Client: Which surface of the target, a DUF2442 domain-containing protein from Gammaproteobacteria, does this antibody Fv cover?

Target: MKLKCFEHLEGYRFMLTFENGEIKQADLQELIGAYVAPDALSTARINPEWECLEFNDGMVDIEPKTLYRYATAAESRQAA

Starting design: VH: EVQLVESGGGLVQPGGSLRLSCAASGFTFSDYGMVWVRQAPGKGLEWVAFIFHSSFLIYYADTMKGRFTISRDNSKNTLYLQMNSLRAEDTAVYYCTRDIAPSRHFDVWGQGTLVTVSS VL: DIQMTQSPSSLSASVGDRVTITCSASSSVRYIYWYQQKPGKSPKPWIYRTSNLQSGVPSRFSGSGSGTDFTLTISSLQPEDFATYYCQHGDFDSATFGQGTKVEIK

The two are predicted to dock like this:
Amino acid sequence: MKLKCFEHLEGYRFMLTFENGEIKQADLQELIGAYVAPDALSTARINPEWECLEFNDGMVDIEPKTLYRYATAAESRQAA
Amino acid sequence: EVQLVESGGGLVQPGGSLRLSCAASGFTFSDYGMVWVRQAPGKGLEWVAFIFHSSFLIYYADTMKGRFTISRDNSKNTLYLQMNSLRAEDTAVYYCTRDIAPSRHFDVWGQGTLVTVSS
Amino acid sequence: DIQMTQSPSSLSASVGDRVTITCSASSSVRYIYWYQQKPGKSPKPWIYRTSNLQSGVPSRFSGSGSGTDFTLTISSLQPEDFATYYCQHGDFDSATFGQGTKVEIK
Repeated sequence: MKLKCFEHLEGYRFMLTFENGEIKQADLQELIGAYVAPDALSTARINPEWECLEFNDGMVDIEPKTLYRYATAAESRQAA
Repeated sequence: EVQLVESGGGLVQPGGSLRLSCAASGFTFSDYGMVWVRQAPGKGLEWVAFIFHSSFLIYYADTMKGRFTISRDNSKNTLYLQMNSLRAEDTAVYYCTRDIAPSRHFDVWGQGTLVTVSS
Repeated sequence: DIQMTQSPSSLSASVGDRVTITCSASSSVRYIYWYQQKPGKSPKPWIYRTSNLQSGVPSRFSGSGSGTDFTLTISSLQPEDFATYYCQHGDFDSATFGQGTKVEIK
């Protein structure tokens, strides 16, 4: 499940659009907070080869399948 | 010094239960995901279970499905593994390890605790 | 889940030899990780993200590869390199280790 595009919201919150057309809002702090400082969140981009979300010129990256599962789980928690 | 110390292993009958503990020190335990990995005598490493730092997400290997429960108490800097319905194939050294998410990089390992499941 | 297959299962080599261990994934992966384990000890992180040496790992070690095929190389084997080496891949919902490669000194 590859990431198609994203929008950085506020803090560690992102709007994520996946190749299957699903759109998920997720707070990524649990996933990346130990590795990406708030002022480095602006380095977010999609790697052109792996189509994964990465930060700091690829020093921190998230496999698309991992990101999708995390965002899906986070969406379920927010709905509660 | 960053340390993980497992305890609670021992000899148990098939069908029995054990609770393993892993005491963490030298780092902010609540900032990290934690993992159990096991190694049967003379065999390779096998991932058992993962818990995120907030207990929000928990995952198990398919072979432990429904029998093992991973948990953590961040106020006590302790990781747990509740093992029920134990089988002979669960005999192993159980390691706790610190996971550097999101890459699944296990950077700190405890010394392990031996679980023996035998009649 | 992605399966990791190591080759060889064991090897014997002399001090000073160049040693190469391979790790094959059942499908393409971006990064793999290597661990060293000595008898009676817990595993140690050794190489992360395919090619980066963990702090304290001697420069005679290197990791390389992409796609499904990865290697760990020891350029000049030393007596302290006598251990079992494991490759690993994982997402946070699953992880898989190779079966291990035991390196013995002749």

Consultant: It covers helical faces around Glu30 and Tyr70, the loop bearing Tyr35, and an acidic stretch including Asp61 and Glu63. Antibody residues carry H: or L: and are numbered sequentially along each chain; target residues have no prefix. All structures and binding outcomes here are computed, and none is measured.

Client: L:Asp91 hydrogen-bonds to Thr66 but sits near the like-charged Glu63. What does L:Asp91Asn do?

Consultant: Computed binding goes down. No reliable pose emerges, so the cause is unclear, but removing the charge is evidently not enough.

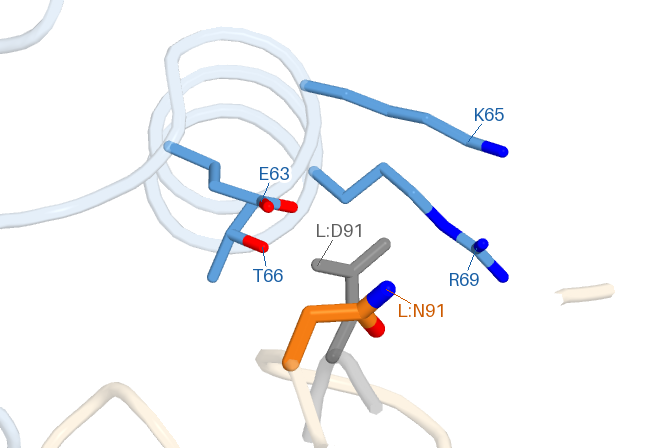
L:Asp91Asn with Glu63, Lys65, Thr66 and Arg69, showing the old side chain in gray, the new in orange and target residues in blue. Throughout, dashed lines are the polar contacts of just the one model drawn; the text counts only contacts that most of the models share.

Client: L:Asp93 forms a salt bridge with Arg69. What about L:Asp93Arg?

Consultant: It is predicted to bind more weakly. Its placement is uncertain, though two facing arginines would plausibly repel.

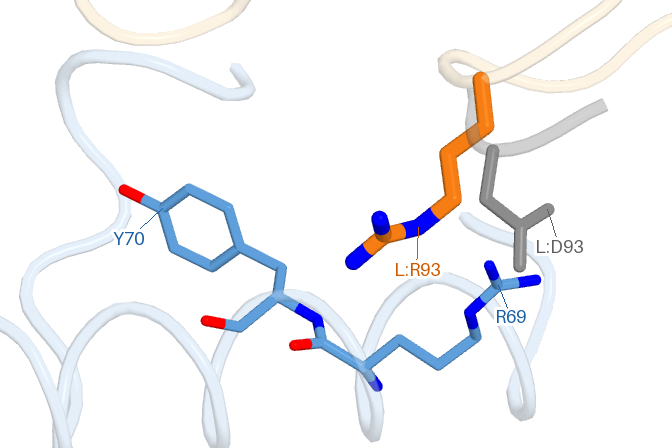
L:Asp93Arg with Arg69 and Tyr70.

Client: L:Arg49 pairs with Asp61 and hydrogen-bonds to the backbone of Gly58 and Met59. And L:Arg49Tyr?

Consultant: That mutant scores below the baseline and has no dependable pose. Tyrosine lacks the charge and multiple donors that probably suit this acidic edge.

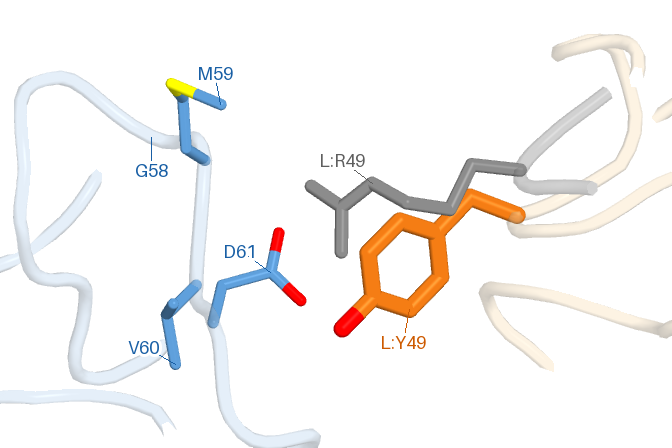
L:Arg49Tyr with Gly58, Met59, Val60 and Asp61.

Client: How does L:Asp93Asn, opposite Arg69, fare?

Consultant: It is expected to be a weaker binder. The geometry is unresolved, but a neutral amide cannot keep the salt bridge.

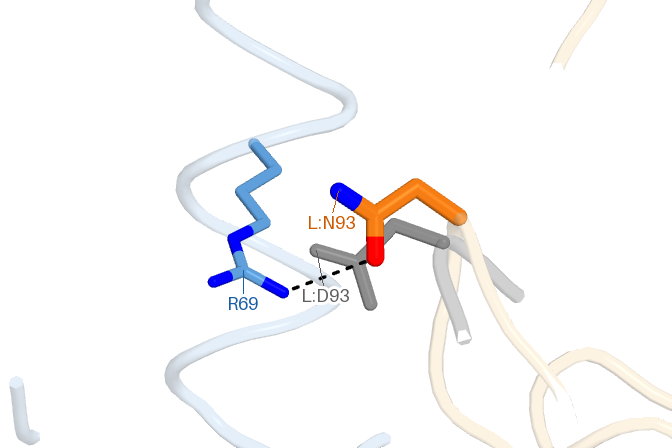
L:Asp93Asn with Arg69.

Client: And L:Asp93Glu, with a longer acid facing Arg69?

Consultant: Computed binding falls, again without a trustworthy pose. Taken together, the substitutions here suggest that aspartate's short reach matters along with its charge.

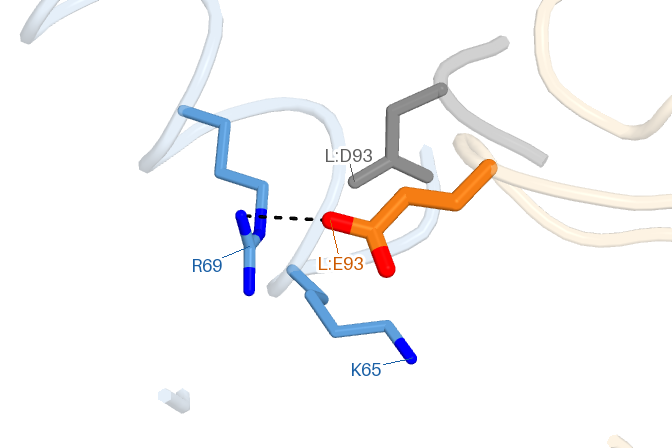
L:Asp93Glu with Lys65 and Arg69.

Client: What does L:Asp91Gln do beside Glu63 and Thr66?

Consultant: It scores below the baseline, and the complex is too uncertain to interpret. Neither amide replaces this aspartate well.

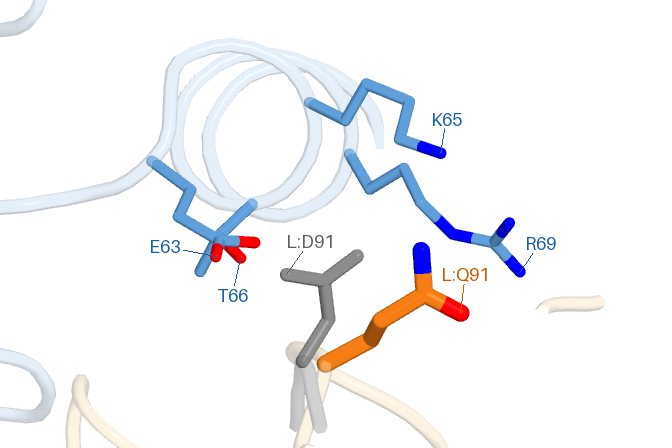
L:Asp91Gln with Glu63, Lys65, Thr66 and Arg69.

Client: H:Ile100 rests against Tyr35 and hydrogen-bonds to it through its backbone. What about H:Ile100Glu?

Consultant: The mutant is predicted to bind more weakly. No clear pose results, but a carboxylate is probably a poor partner for the aromatic ring.

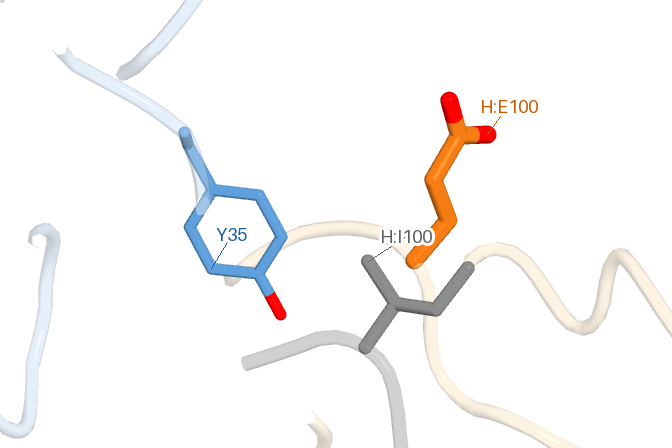
H:Ile100Glu with Tyr35.

Client: And L:Arg49Glu, at the contact with Gly58, Met59 and Asp61?

Consultant: Computed binding drops, with the docking left uncertain. Like tyrosine, glutamate gives up the positive charge, and it may also repel Asp61.

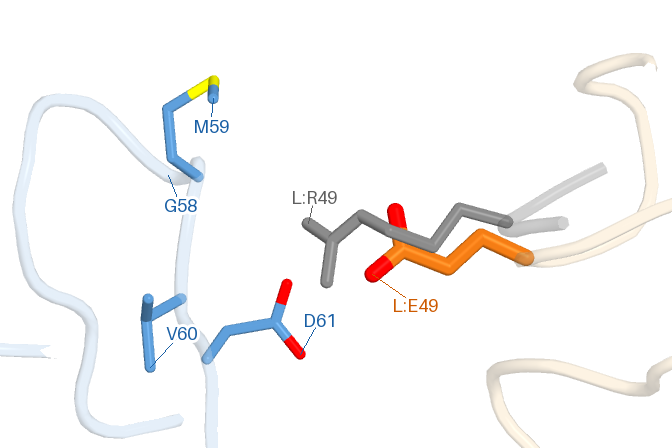
L:Arg49Glu with Gly58, Met59, Val60 and Asp61.

Client: H:His53 touches Glu30 and hydrogen-bonds to its backbone. What does H:His53Gln do?

Consultant: It is predicted to bind more tightly and becomes the baseline. Glutamine keeps those contacts and adds a hydrogen bond from its own backbone to Glu30. H:Ser54 gains bonds to Glu30 and Arg77, and H:Tyr32 meets Tyr35, while the H:Leu57 contact with Tyr70 and the L:Asp91 bond to Thr66 disappear. The flexible amide may let the loop settle better around Glu30.

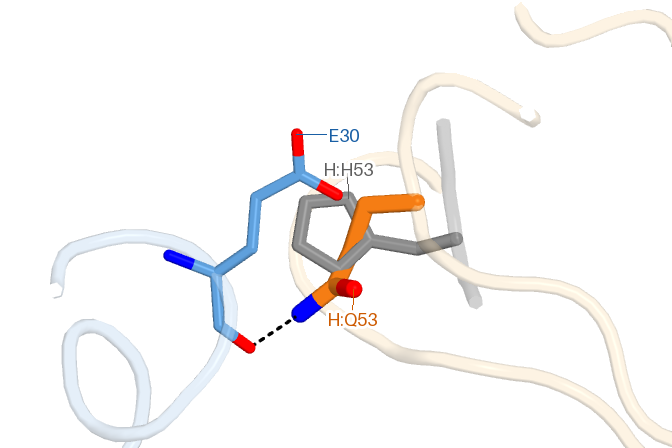
H:His53Gln with Glu30.

Client: In this baseline, H:Pro102 nestles against Leu31 and Ile62. What about H:Pro102Lys?

Consultant: It is expected to be a far weaker binder. No convincing pose is found, but lysine likely brings charge into a greasy spot and loosens a loop that proline stiffens.

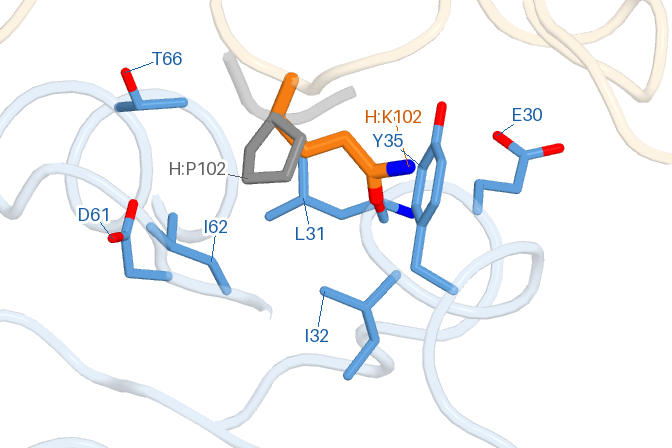
H:Pro102Lys with Glu30, Leu31, Ile32, Tyr35, Asp61, Ile62 and Thr66.

Client: L:Phe92 lies against Thr66, Arg69 and Tyr70. And L:Phe92Trp?

Consultant: Computed binding goes down. Tryptophan keeps Thr66 and reaches Leu31 but leaves Arg69 and Tyr70. Heavy-chain contacts with Glu30, Leu31 and Arg77 are also lost, suggesting that the larger ring shifts the fit.

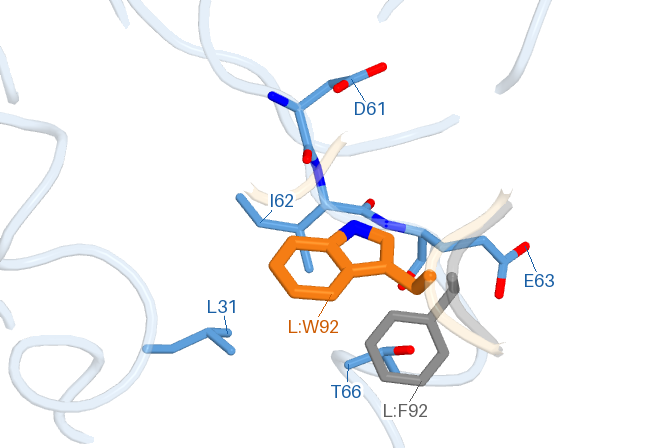
L:Phe92Trp with Leu31, Asp61, Ile62, Glu63 and Thr66, the old binder overlaid on the new pose.

Client: H:Ser54 hydrogen-bonds to Arg77 and, through both side chain and backbone, to Glu30. What does H:Ser54Thr do?

Consultant: It scores below the baseline. Threonine retains only the side-chain bond to Glu30, and binder contacts with Ala34 and Leu31 vanish elsewhere. Its extra methyl may disturb the loop's seating.

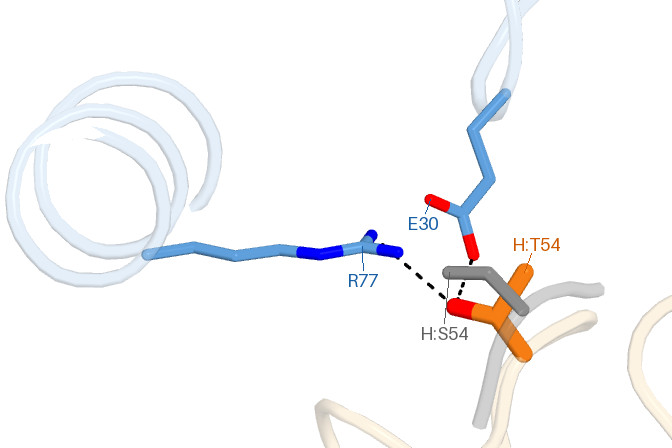
H:Ser54Thr with Glu30 and Arg77.

Client: H:Phe56 touches Glu30, Tyr70, Ala73 and Arg77. How does H:Phe56Trp fare?

Consultant: It is predicted to bind far more tightly and is carried forward alongside H:Gln53. The indole keeps Tyr70, Ala73 and Arg77, extends to Ala74 and hydrogen-bonds to Glu30. Small alanines probably leave room for a broad ring, whose NH suits the neighboring acid. H:Pro102 also gains contact with Tyr35 and a backbone-to-backbone bond with Glu63, though H:Ala101 loses its bond to Tyr35.

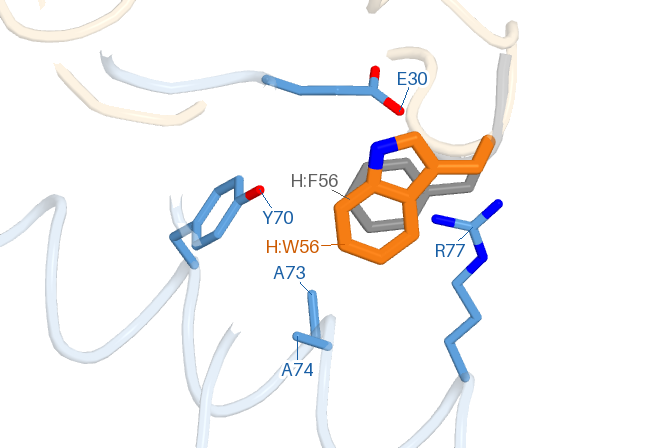
H:Phe56Trp with Glu30, Tyr70, Ala73, Ala74 and Arg77.

Client: L:Asp91 still sits near Glu63. What about L:Asp91Tyr?

Consultant: Computed binding falls sharply. Tyrosine contacts Glu63, Lys65 and Arg69, and new polar bonds form elsewhere, but H:Gln53 and H:Ser54 lose their backbone bonds to Glu30, as does H:Asp99 to Tyr35. Bulk may displace the heavy chain, although that cannot explain the asparagine result. Perhaps every replacement misses an attraction to nearby Lys65 or Arg69.

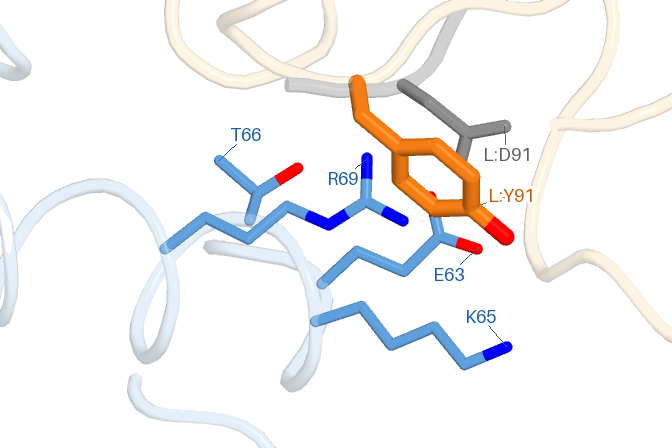
L:Asp91Tyr with Glu63, Lys65, Thr66 and Arg69.

Client: H:Phe52 leans on Glu30 and Tyr70. And H:Phe52Leu?

Consultant: It scores far below the baseline. Leucine keeps Glu30 but loses Tyr70. H:Ala101 regains its Tyr35 bond, while H:Leu57 leaves Ala73 and H:Pro102 loses Tyr35 and Glu63. The aromatic ring probably braces the wider interface.

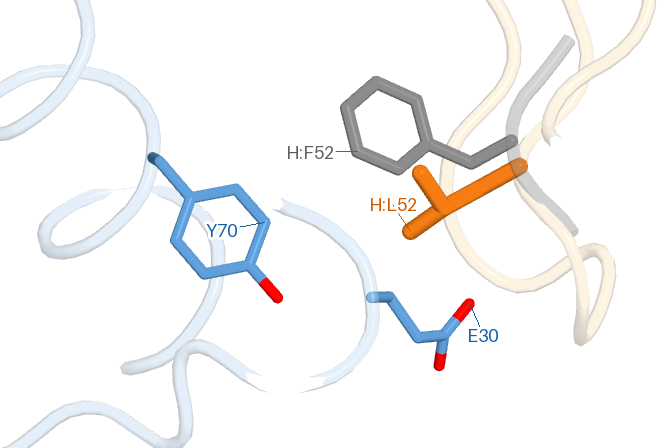
H:Phe52Leu with Glu30 and Tyr70.

Client: Which design comes out best overall?

Consultant: The one combining H:His53Gln and H:Phe56Trp. It is expected to be a far stronger binder than the start, with moderate confidence in the modelled interface.

Final design: VH: EVQLVESGGGLVQPGGSLRLSCAASGFTFSDYGMVWVRQAPGKGLEWVAFIFQSSWLIYYADTMKGRFTISRDNSKNTLYLQMNSLRAEDTAVYYCTRDIAPSRHFDVWGQGTLVTVSS VL: DIQMTQSPSSLSASVGDRVTITCSASSSVRYIYWYQQKPGKSPKPWIYRTSNLQSGVPSRFSGSGSGTDFTLTISSLQPEDFATYYCQHGDFDSATFGQGTKVEIK

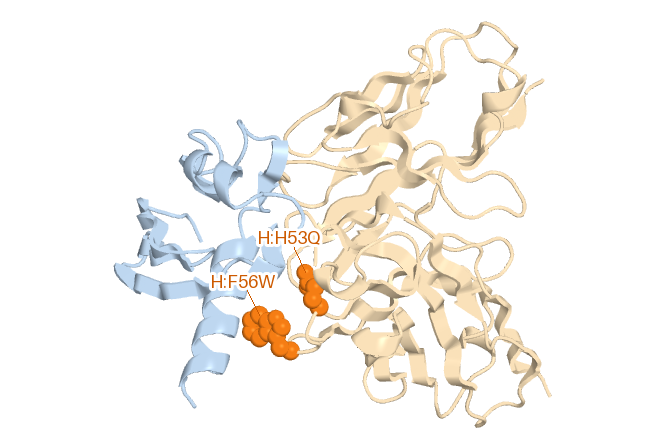
The whole final complex, with the target pale blue, the binder pale orange and side chains that differ from the start as orange spheres.

Client: So what does this target want from a binder?

Consultant: The predictions favor hydrogen-bond donors around Glu30, supplied by H:Gln53, a small H:Ser54 and H:Trp56, whose broad ring also covers the helix from Tyr70 to Arg77. They favor phenylalanines at H:52 and L:92 against Tyr70, and nonpolar H:Ile100 and H:Pro102 against Tyr35, Leu31 and Ile62. At the edges, they prefer L:Arg49 by the Gly58 and Met59 backbone, a short acid at L:93 facing Arg69, and L:Asp91 despite neighboring Glu63. They disfavor charges in the nonpolar patch, neutralizing or reversing those edge charges, shrinking H:52, and extra bulk at H:54, L:91 or L:92.